Biochemist: The target is a bacterial enamine/imine deaminase, with this sequence: MPRTVLPEGWPRPRGYANGMAARGELLAIAGQIGWNSNEQIESDGFSDQFRQALANVVAVVEAAGGRVTDIISLTIYVTDKREYVSEITQVGKIYRELLGKHFPSMALVGVSELLEDRARVEIQGLAVLTSAEESP

The starting design is a 74-residue minibinder: MSEVERLMEDLKAKLKAKGYDASAVQRGYKVTIGIVDKDGDFALFLQIEQETEEDLIAELKELIELILKVFVNN

Modelled complex:
Amino acid sequence: MPRTVLPEGWPRPRGYANGMAARGELLAIAGQIGWNSNEQIESDGFSDQFRQALANVVAVVEAAGGRVTDIISLTIYVTDKREYVSEITQVGKIYRELLGKHFPSMALVGVSELLEDRARVEIQGLAVLTSAEESP
Amino acid sequence: MSEVERLMEDLKAKLKAKGYDASAVQRGYKVTIGIVDKDGDFALFLQIEQETEEDLIAELKELIELILKVFVNN
Repeated sequence: MPRTVLPEGWPRPRGYANGMAARGELLAIAGQIGWNSNEQIESDGFSDQFRQALANVVAVVEAAGGRVTDIISLTIYVTDKREYVSEITQVGKIYRELLGKHFPSMALVGVSELLEDRARVEIQGLAVLTSAEESP
Repeated sequence: MSEVERLMEDLKAKLKAKGYDASAVQRGYKVTIGIVDKDGDFALFLQIEQETEEDLIAELKELIELILKVFVNN
């Protein structure tokens, strides 16, 4: 399980971590946009793309034999921070569905565009797959 | 107290009154905001950064207004 890291005297964050540390196999997760397994964007809606992008990150972790709680860092690129905030009720629900109460280290960065024209969000991640007690 | 600090403290107080627990942290011209609900469930993660304090204040005011519409004025 990753250890949450907070420098002494820093304010306690809510809904994210300033750092997470773990020992194990490092898994780098390429930026995932909101497209399906055939690389097709099925919706122009921000929240639908956010759900698919985050689900794709989780899918990579699971394909490596990991769990959602192995994710130590997410970097979220959005083309419009206002869109992200205006849909945050749905975004929050998606976070809870896919990550539960797991609050990784996070960054949110506004960008002028993403490489795929229709993409509204891209999520890049890091995970540490623990070797401890891989039951089975 | 700087204008950024005042805005962040006011936001946290208004959210607390509605049962949300929030952090809002400034480092230079960057602000990181995180919000959880009464059950400790995720509500918001947001970061903004600008080149000047004036631009930071302008963007922060705009985004706070949106945050309050979602969590306070519903």

Where do they meet?

Structural biologist: All structures and binding effects here are computed rather than measured. The binder's first strand lies along the target loop from Trp10 to Tyr16. Its third strand places Phe42, Leu44 and Phe45 against a largely hydrophobic target surface that includes Tyr84, Ile88, Tyr95 and Met106. Its second helix runs past target Lys81, Arg82 and Val85.

Biochemist: What comes of changing the binder's phenylalanine 42 to tyrosine?

Structural biologist: It underperforms the starting design in silico. Phe42 rests against target Gly15, Gly92 and Tyr95. Tyrosine shifts toward target Ile88 and Thr89, hydrogen bonding to the Ile88 backbone. The hydroxyl's need for a partner may draw the ring out of a better position.

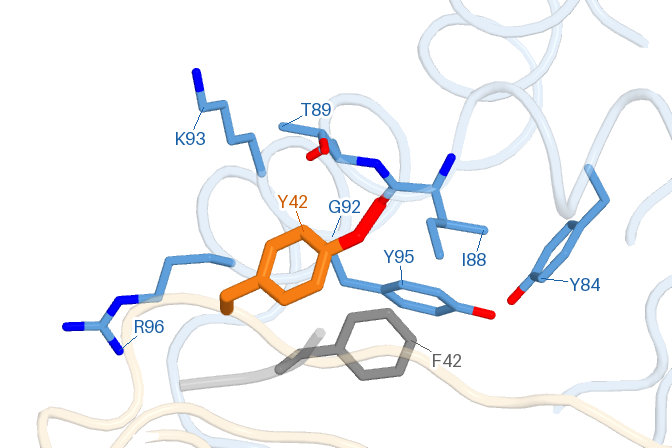
Binder phenylalanine 42 (gray) to tyrosine (orange), with target residues including Ile88, Gly92 and Tyr95 in blue. Only one of the repeated predictions is pictured each time, with dashes for its possible hydrogen bonds; the discussion ignores those that don't recur across predictions.

Biochemist: And valine 70 to glutamine?

Structural biologist: A predicted gain, making this the current lead. On the second helix, Val70 touches target Ile88. Glutamine keeps that contact, reaches target Ser86 and hydrogen bonds to its backbone. A longer side chain with an amide tip seems suited to this mix of hydrocarbon and accessible backbone.

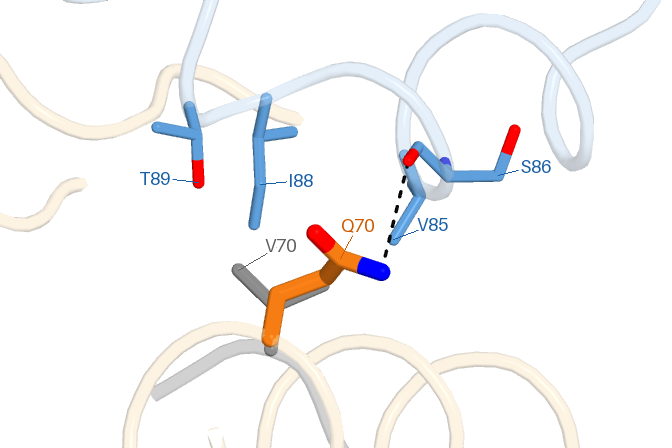
Valine 70 to glutamine, with target Val85, Ser86, Ile88 and Thr89.

Biochemist: What about leucine 44 to isoleucine, glutamate 59 to arginine and leucine 66 to valine together?

Structural biologist: That design falls far behind the current lead in the prediction, and cannot be placed reliably on the target. In the lead, Leu44 meets target Tyr84 and Ile88, Glu59 pairs with target Lys81 and Arg82, and Leu66 covers Arg82 and Val85. Charge repulsion and altered packing are both plausible, but their effects cannot be separated.

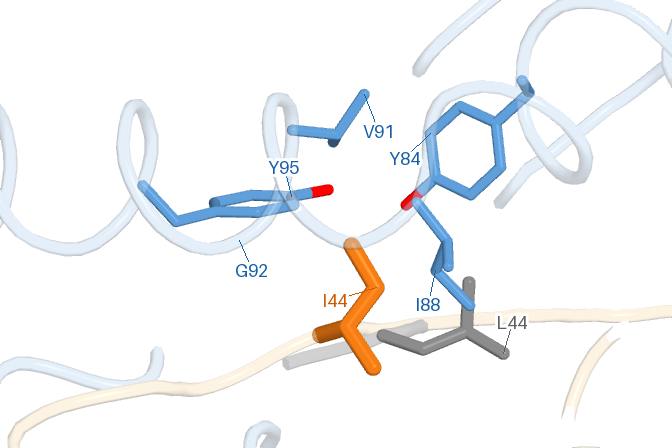
Leucine 44 to isoleucine, with target residues including Tyr84 and Ile88.

Biochemist: Take alanine 22 to glutamine, phenylalanine 45 to methionine and glutamine 47 to tyrosine.

Structural biologist: The predicted loss is large, with no trustworthy bound arrangement to inspect. Ala22 only grazes target Arg14, whereas Phe45 lies against target Tyr16 and Met106 through Leu108, and Gln47 bonds to the Leu108 backbone. The two third-strand replacements therefore seem the likelier causes.

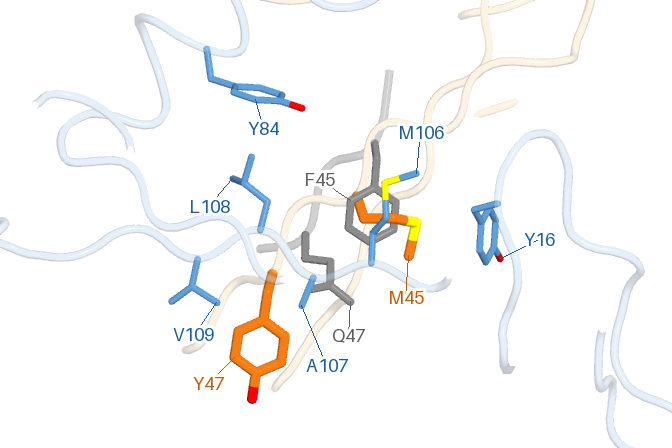
Phenylalanine 45 to methionine and glutamine 47 to tyrosine, with target residues including Tyr16, Met106 and Leu108.

Biochemist: How does aspartate 10 to glycine fare?

Structural biologist: It underperforms badly in silico. Neither residue makes lasting contact with the target, so direct contacts do not explain it. Glycine may destabilize the binder's first helix. Elsewhere, binder Phe42 leaves target Gly15 and Tyr95.

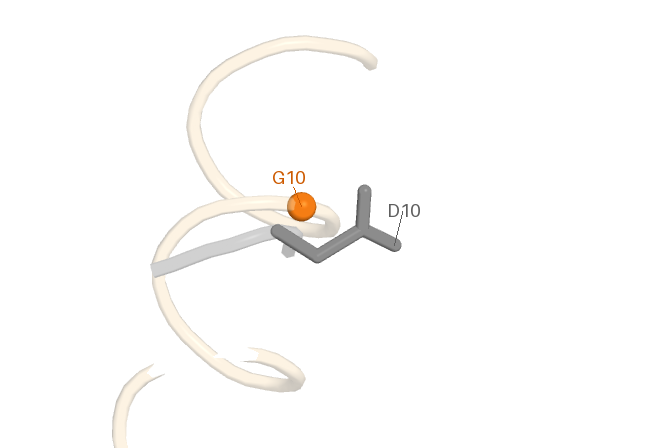
Aspartate 10 to glycine, with no target residue close enough to draw.

Biochemist: And glutamate 59 to aspartate?

Structural biologist: A large predicted loss. Glu59 forms salt bridges with target Lys81 and Arg82, while aspartate, a carbon shorter, holds only Lys81. Binder Phe42 also shifts. Since the charge is unchanged, reach appears to matter.

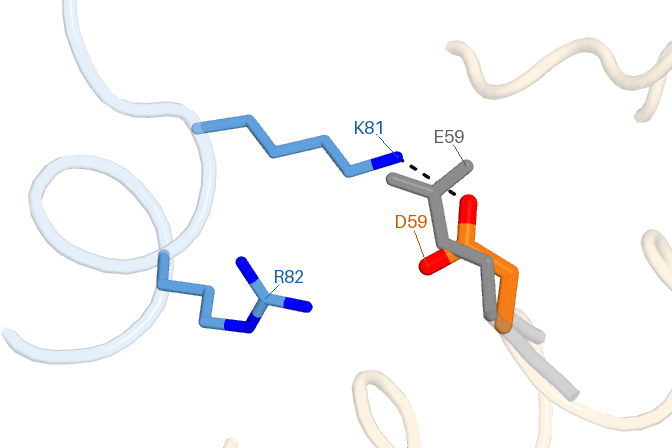
Glutamate 59 to aspartate, with target Lys81 and Arg82.

Biochemist: What does phenylalanine 42 to isoleucine do?

Structural biologist: It comes out far behind in the prediction. Isoleucine retains target Gly15 and Tyr95 but misses Met106, which Phe42 reaches in the current lead. Taken with the tyrosine design, this suggests a preference for a large, flat ring without a polar tip.

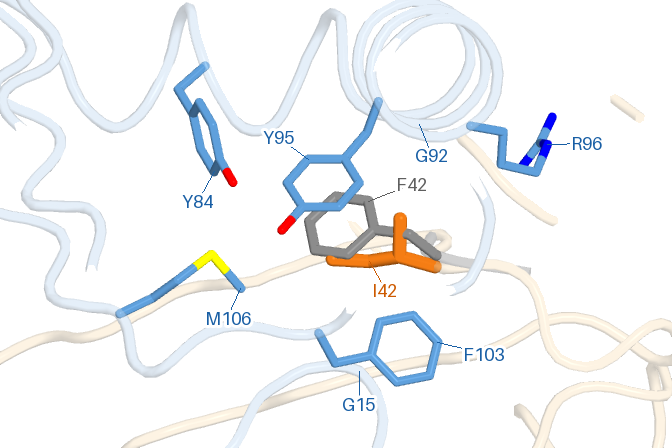
Phenylalanine 42 to isoleucine, with target residues including Gly15, Tyr95 and Met106.

Biochemist: How about glutamate 62 to leucine?

Structural biologist: This design underperforms by a wide margin in silico. On the second helix, Glu62 lies along target Arg82 and forms a salt bridge with it. Leucine hardly reaches the arginine and cannot balance its charge, which probably contributes to the loss.

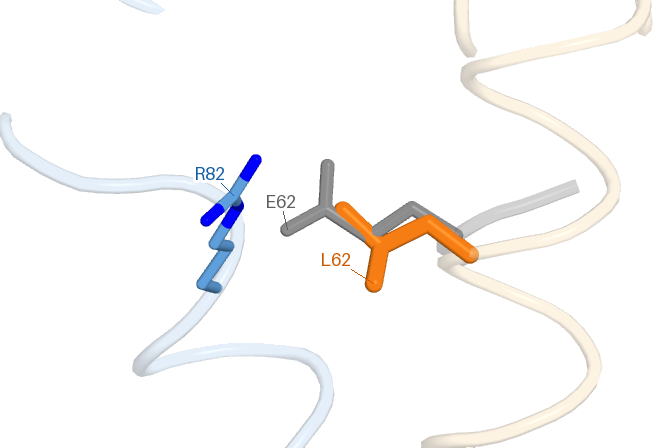
Glutamate 62 to leucine, with target Arg82.

Biochemist: A turn along that helix, what about leucine 66 to lysine?

Structural biologist: The prediction shows a large loss. Leu66 spans target Arg82 and Val85, but lysine keeps only Val85. A positive charge is probably unwelcome beside the arginine. Binder Phe42 also loses its hold on target Gly15, Tyr95 and Met106.

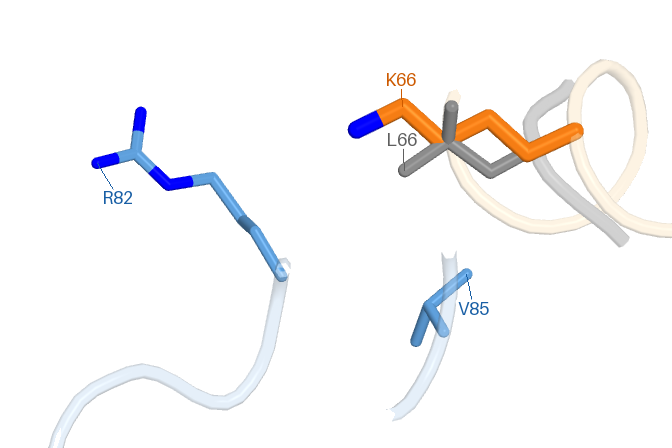
Leucine 66 to lysine, with target Arg82 and Val85.

Biochemist: What happens with phenylalanine 45 to methionine alone?

Structural biologist: It comes out behind in the prediction. Methionine preserves the contacts with target Tyr16 and Met106 and the backbone hydrogen bond to Tyr84, but gives up Ala107 and Leu108. A slender, flexible chain apparently covers that target strand less well than a ring.

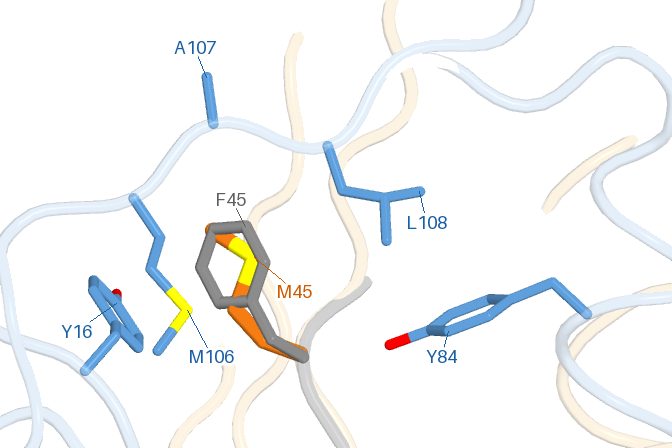
Phenylalanine 45 to methionine, with target Tyr16, Tyr84 and Met106 through Leu108.

Biochemist: Consider arginine 27 to leucine, aspartate 41 to alanine and isoleucine 67 to leucine.

Structural biologist: Together they bring a large predicted loss. Leu27 drops the arginine's contact with target Trp10. Ala41 loses the aspartate's salt bridge to target Lys101 and most of its contact with Arg96. Leu67 sits more firmly against target Ile88 than isoleucine does. No single replacement can be blamed.

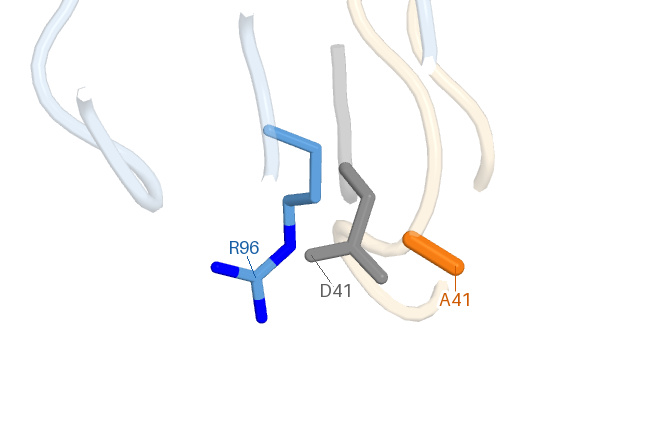
Aspartate 41 to alanine beside target Arg96, with the old binder laid onto the new pose.

Biochemist: And glutamine 70 to tyrosine?

Structural biologist: It underperforms the current lead in silico. Tyrosine still touches target Ser86 and Ile88, but the hydrogen bond to the Ser86 backbone disappears. Glutamine's advantage may thus lie in its flexible, polar end more than in added bulk.

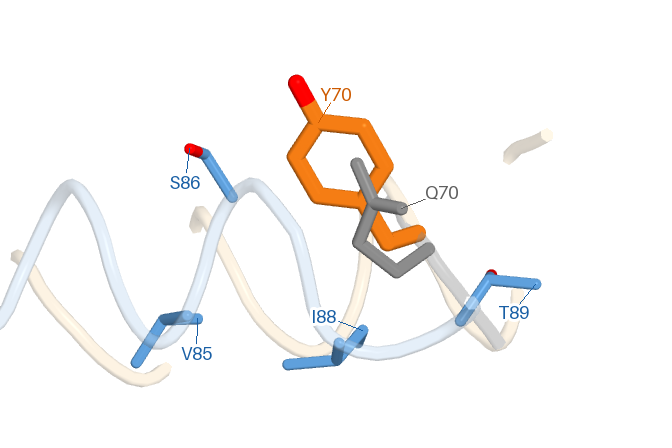
Glutamine 70 to tyrosine, with target Val85, Ser86, Ile88 and Thr89.

Biochemist: What of aspartate 21 to asparagine, serine 23 to alanine and isoleucine 67 to valine?

Structural biologist: The prediction puts that design far behind. Both first-strand positions still touch target Arg14, but Asn21 lacks the salt bridge and Ala23 the hydrogen bond to its backbone. Val67 settles more closely against target Val85 and Ile88. Losing the polar grip on Arg14 could be costly, though this combination does not isolate it.

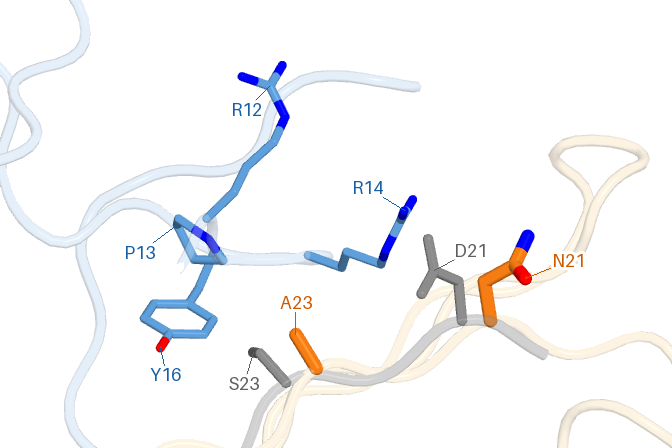
Serine 23 to alanine and aspartate 21 to asparagine, with target Arg12, Pro13, Arg14 and Tyr16.

Biochemist: How does glutamine 47 to leucine turn out?

Structural biologist: As a large predicted loss. Gln47 hydrogen bonds to the backbone of target Leu108, while leucine merely brushes that residue and target Lys81. Its side chain has no polar group, so the third strand probably loses an anchor.

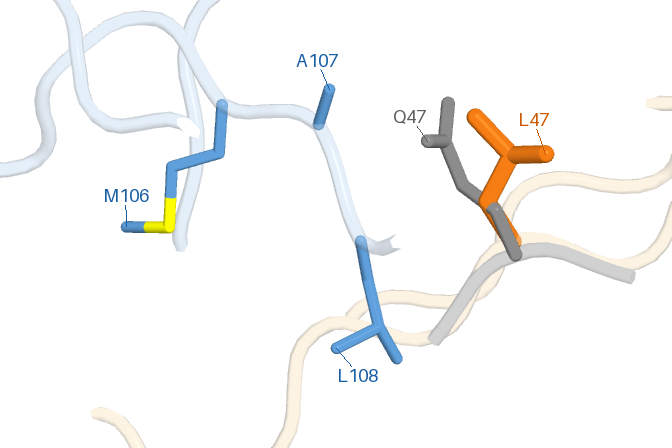
Glutamine 47 to leucine, with target Met106, Ala107 and Leu108.

Biochemist: And isoleucine 67 to glutamine?

Structural biologist: It underperforms heavily in silico. Ile67 only skims target Val85 and Ile88, and glutamine skims Ile88, so these contacts explain little. Binder Asp39 and Phe42 lose contacts elsewhere, suggesting that isoleucine may help position the helix against the binder's own strands.

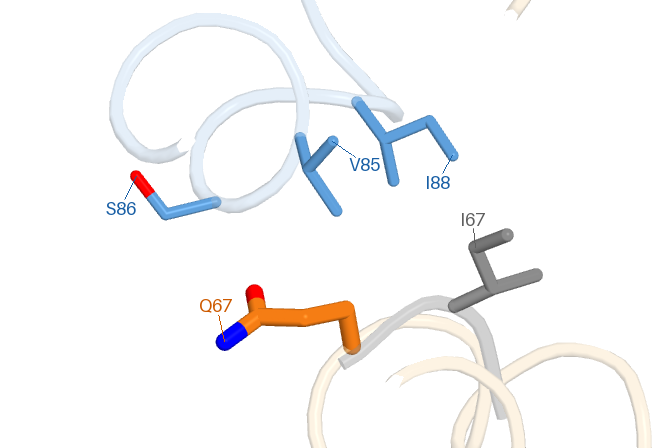
Isoleucine 67 to glutamine, with target Val85, Ser86 and Ile88.

Biochemist: What about alanine 43 to isoleucine?

Structural biologist: It comes out ahead in the prediction and becomes the current lead, carrying Gln70 along. Both alanine and isoleucine scarcely reach target Ile88 and Gly92, leaving no clear local explanation. Elsewhere, binder Asp21 gains a salt bridge with target Arg12, and binder Phe42 meets target Phe103. Gln70 loses its hydrogen bond to target Ser86, so that bond is not indispensable.

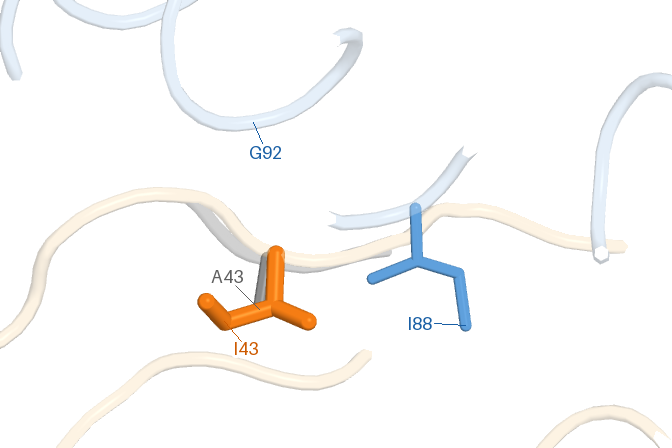
Alanine 43 to isoleucine, with target Ile88 and Gly92.

Biochemist: How does leucine 63 to methionine compare?

Structural biologist: It is about level in silico, so the current lead stands. Leu63, on the second helix, touches target Arg82, and methionine adds Lys81 and Val85. Broader contact does not automatically improve the prediction.

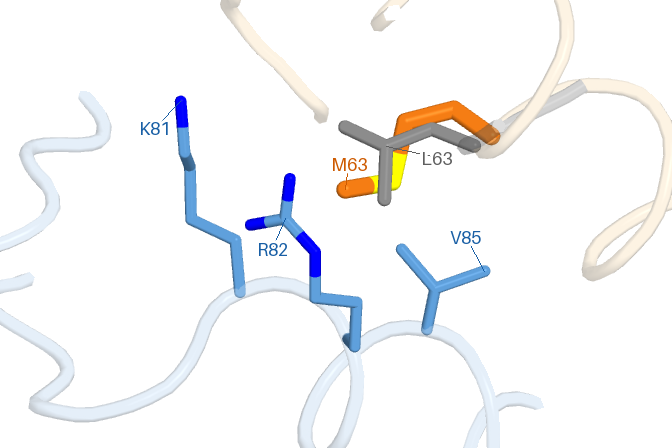
Leucine 63 to methionine, with target Lys81, Arg82 and Val85.

Biochemist: And aspartate 41 to asparagine, isoleucine 43 to alanine and leucine 63 to methionine together?

Structural biologist: This design outperforms the current lead in silico and replaces it. Asn41 stays against target Arg96 without the salt bridge that aspartate makes there. Ala43 grazes target Ile88, and Met63 touches target Lys81 as well as Arg82. Binder Gln70 regains its bond to target Ser86. Asparagine is tempting to credit, but it never appears alone, and the replacements may depend on one another.

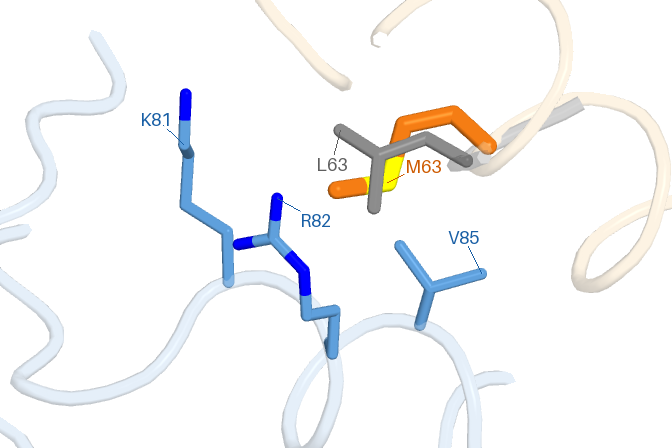
Leucine 63 to methionine in the combined design, with target Lys81, Arg82 and Val85.

Biochemist: What does arginine 27 to histidine do?

Structural biologist: The prediction is essentially unchanged, and the current lead keeps arginine. Histidine gives up the contact with target Trp10, which suggests that this first-strand contact contributes little.

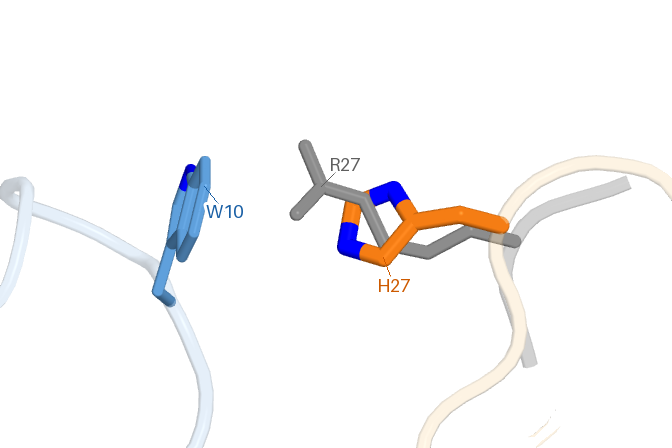
Arginine 27 to histidine, with target Trp10.

Biochemist: Which design is best overall?

Structural biologist: The one combining aspartate 41 to asparagine, leucine 63 to methionine and valine 70 to glutamine. It comes out far ahead of the start in the prediction, with a confidently modelled interface. Its sequence is: MSEVERLMEDLKAKLKAKGYDASAVQRGYKVTIGIVDKDGNFALFLQIEQETEEDLIAELKEMIELILKQFVNN

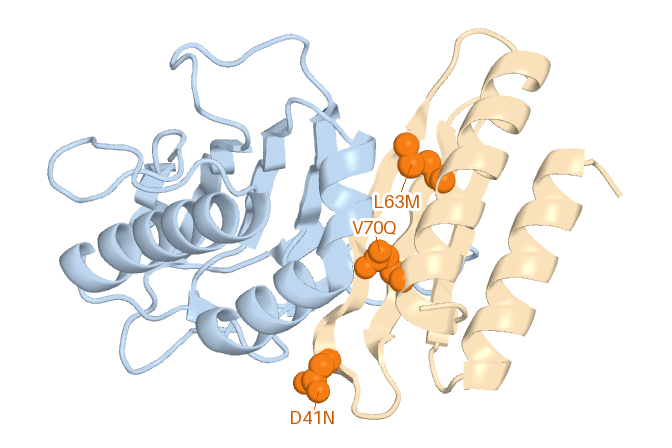
The final complex, with the target pale blue, the binder pale orange and side chains that differ from the start as orange spheres.

Biochemist: So what does this target want from a binder?

Structural biologist: The predictions favor phenylalanine at binder positions 42 and 45, covering the target surface around Tyr95, Met106 and Tyr16. They favor glutamine at 47 and 70, within reach of the target backbone at Leu108 and Ser86. Opposite target Lys81 and Arg82, they prefer glutamate at 59 and 62, with leucine at 66. Binder Asp21 and Ser23 look worth keeping against target Arg14, though that evidence comes from a combined replacement. Binder positions 27, 41, 43 and 63 allow some variation.

The predictions disfavor shortening or removing those glutamates, putting positive charge near target Arg82, and trading the glutamines for leucine at 47 or tyrosine at 70. They also argue for preserving binder Asp10 and Ile67, since residues with little or no target contact may still hold the interface in shape.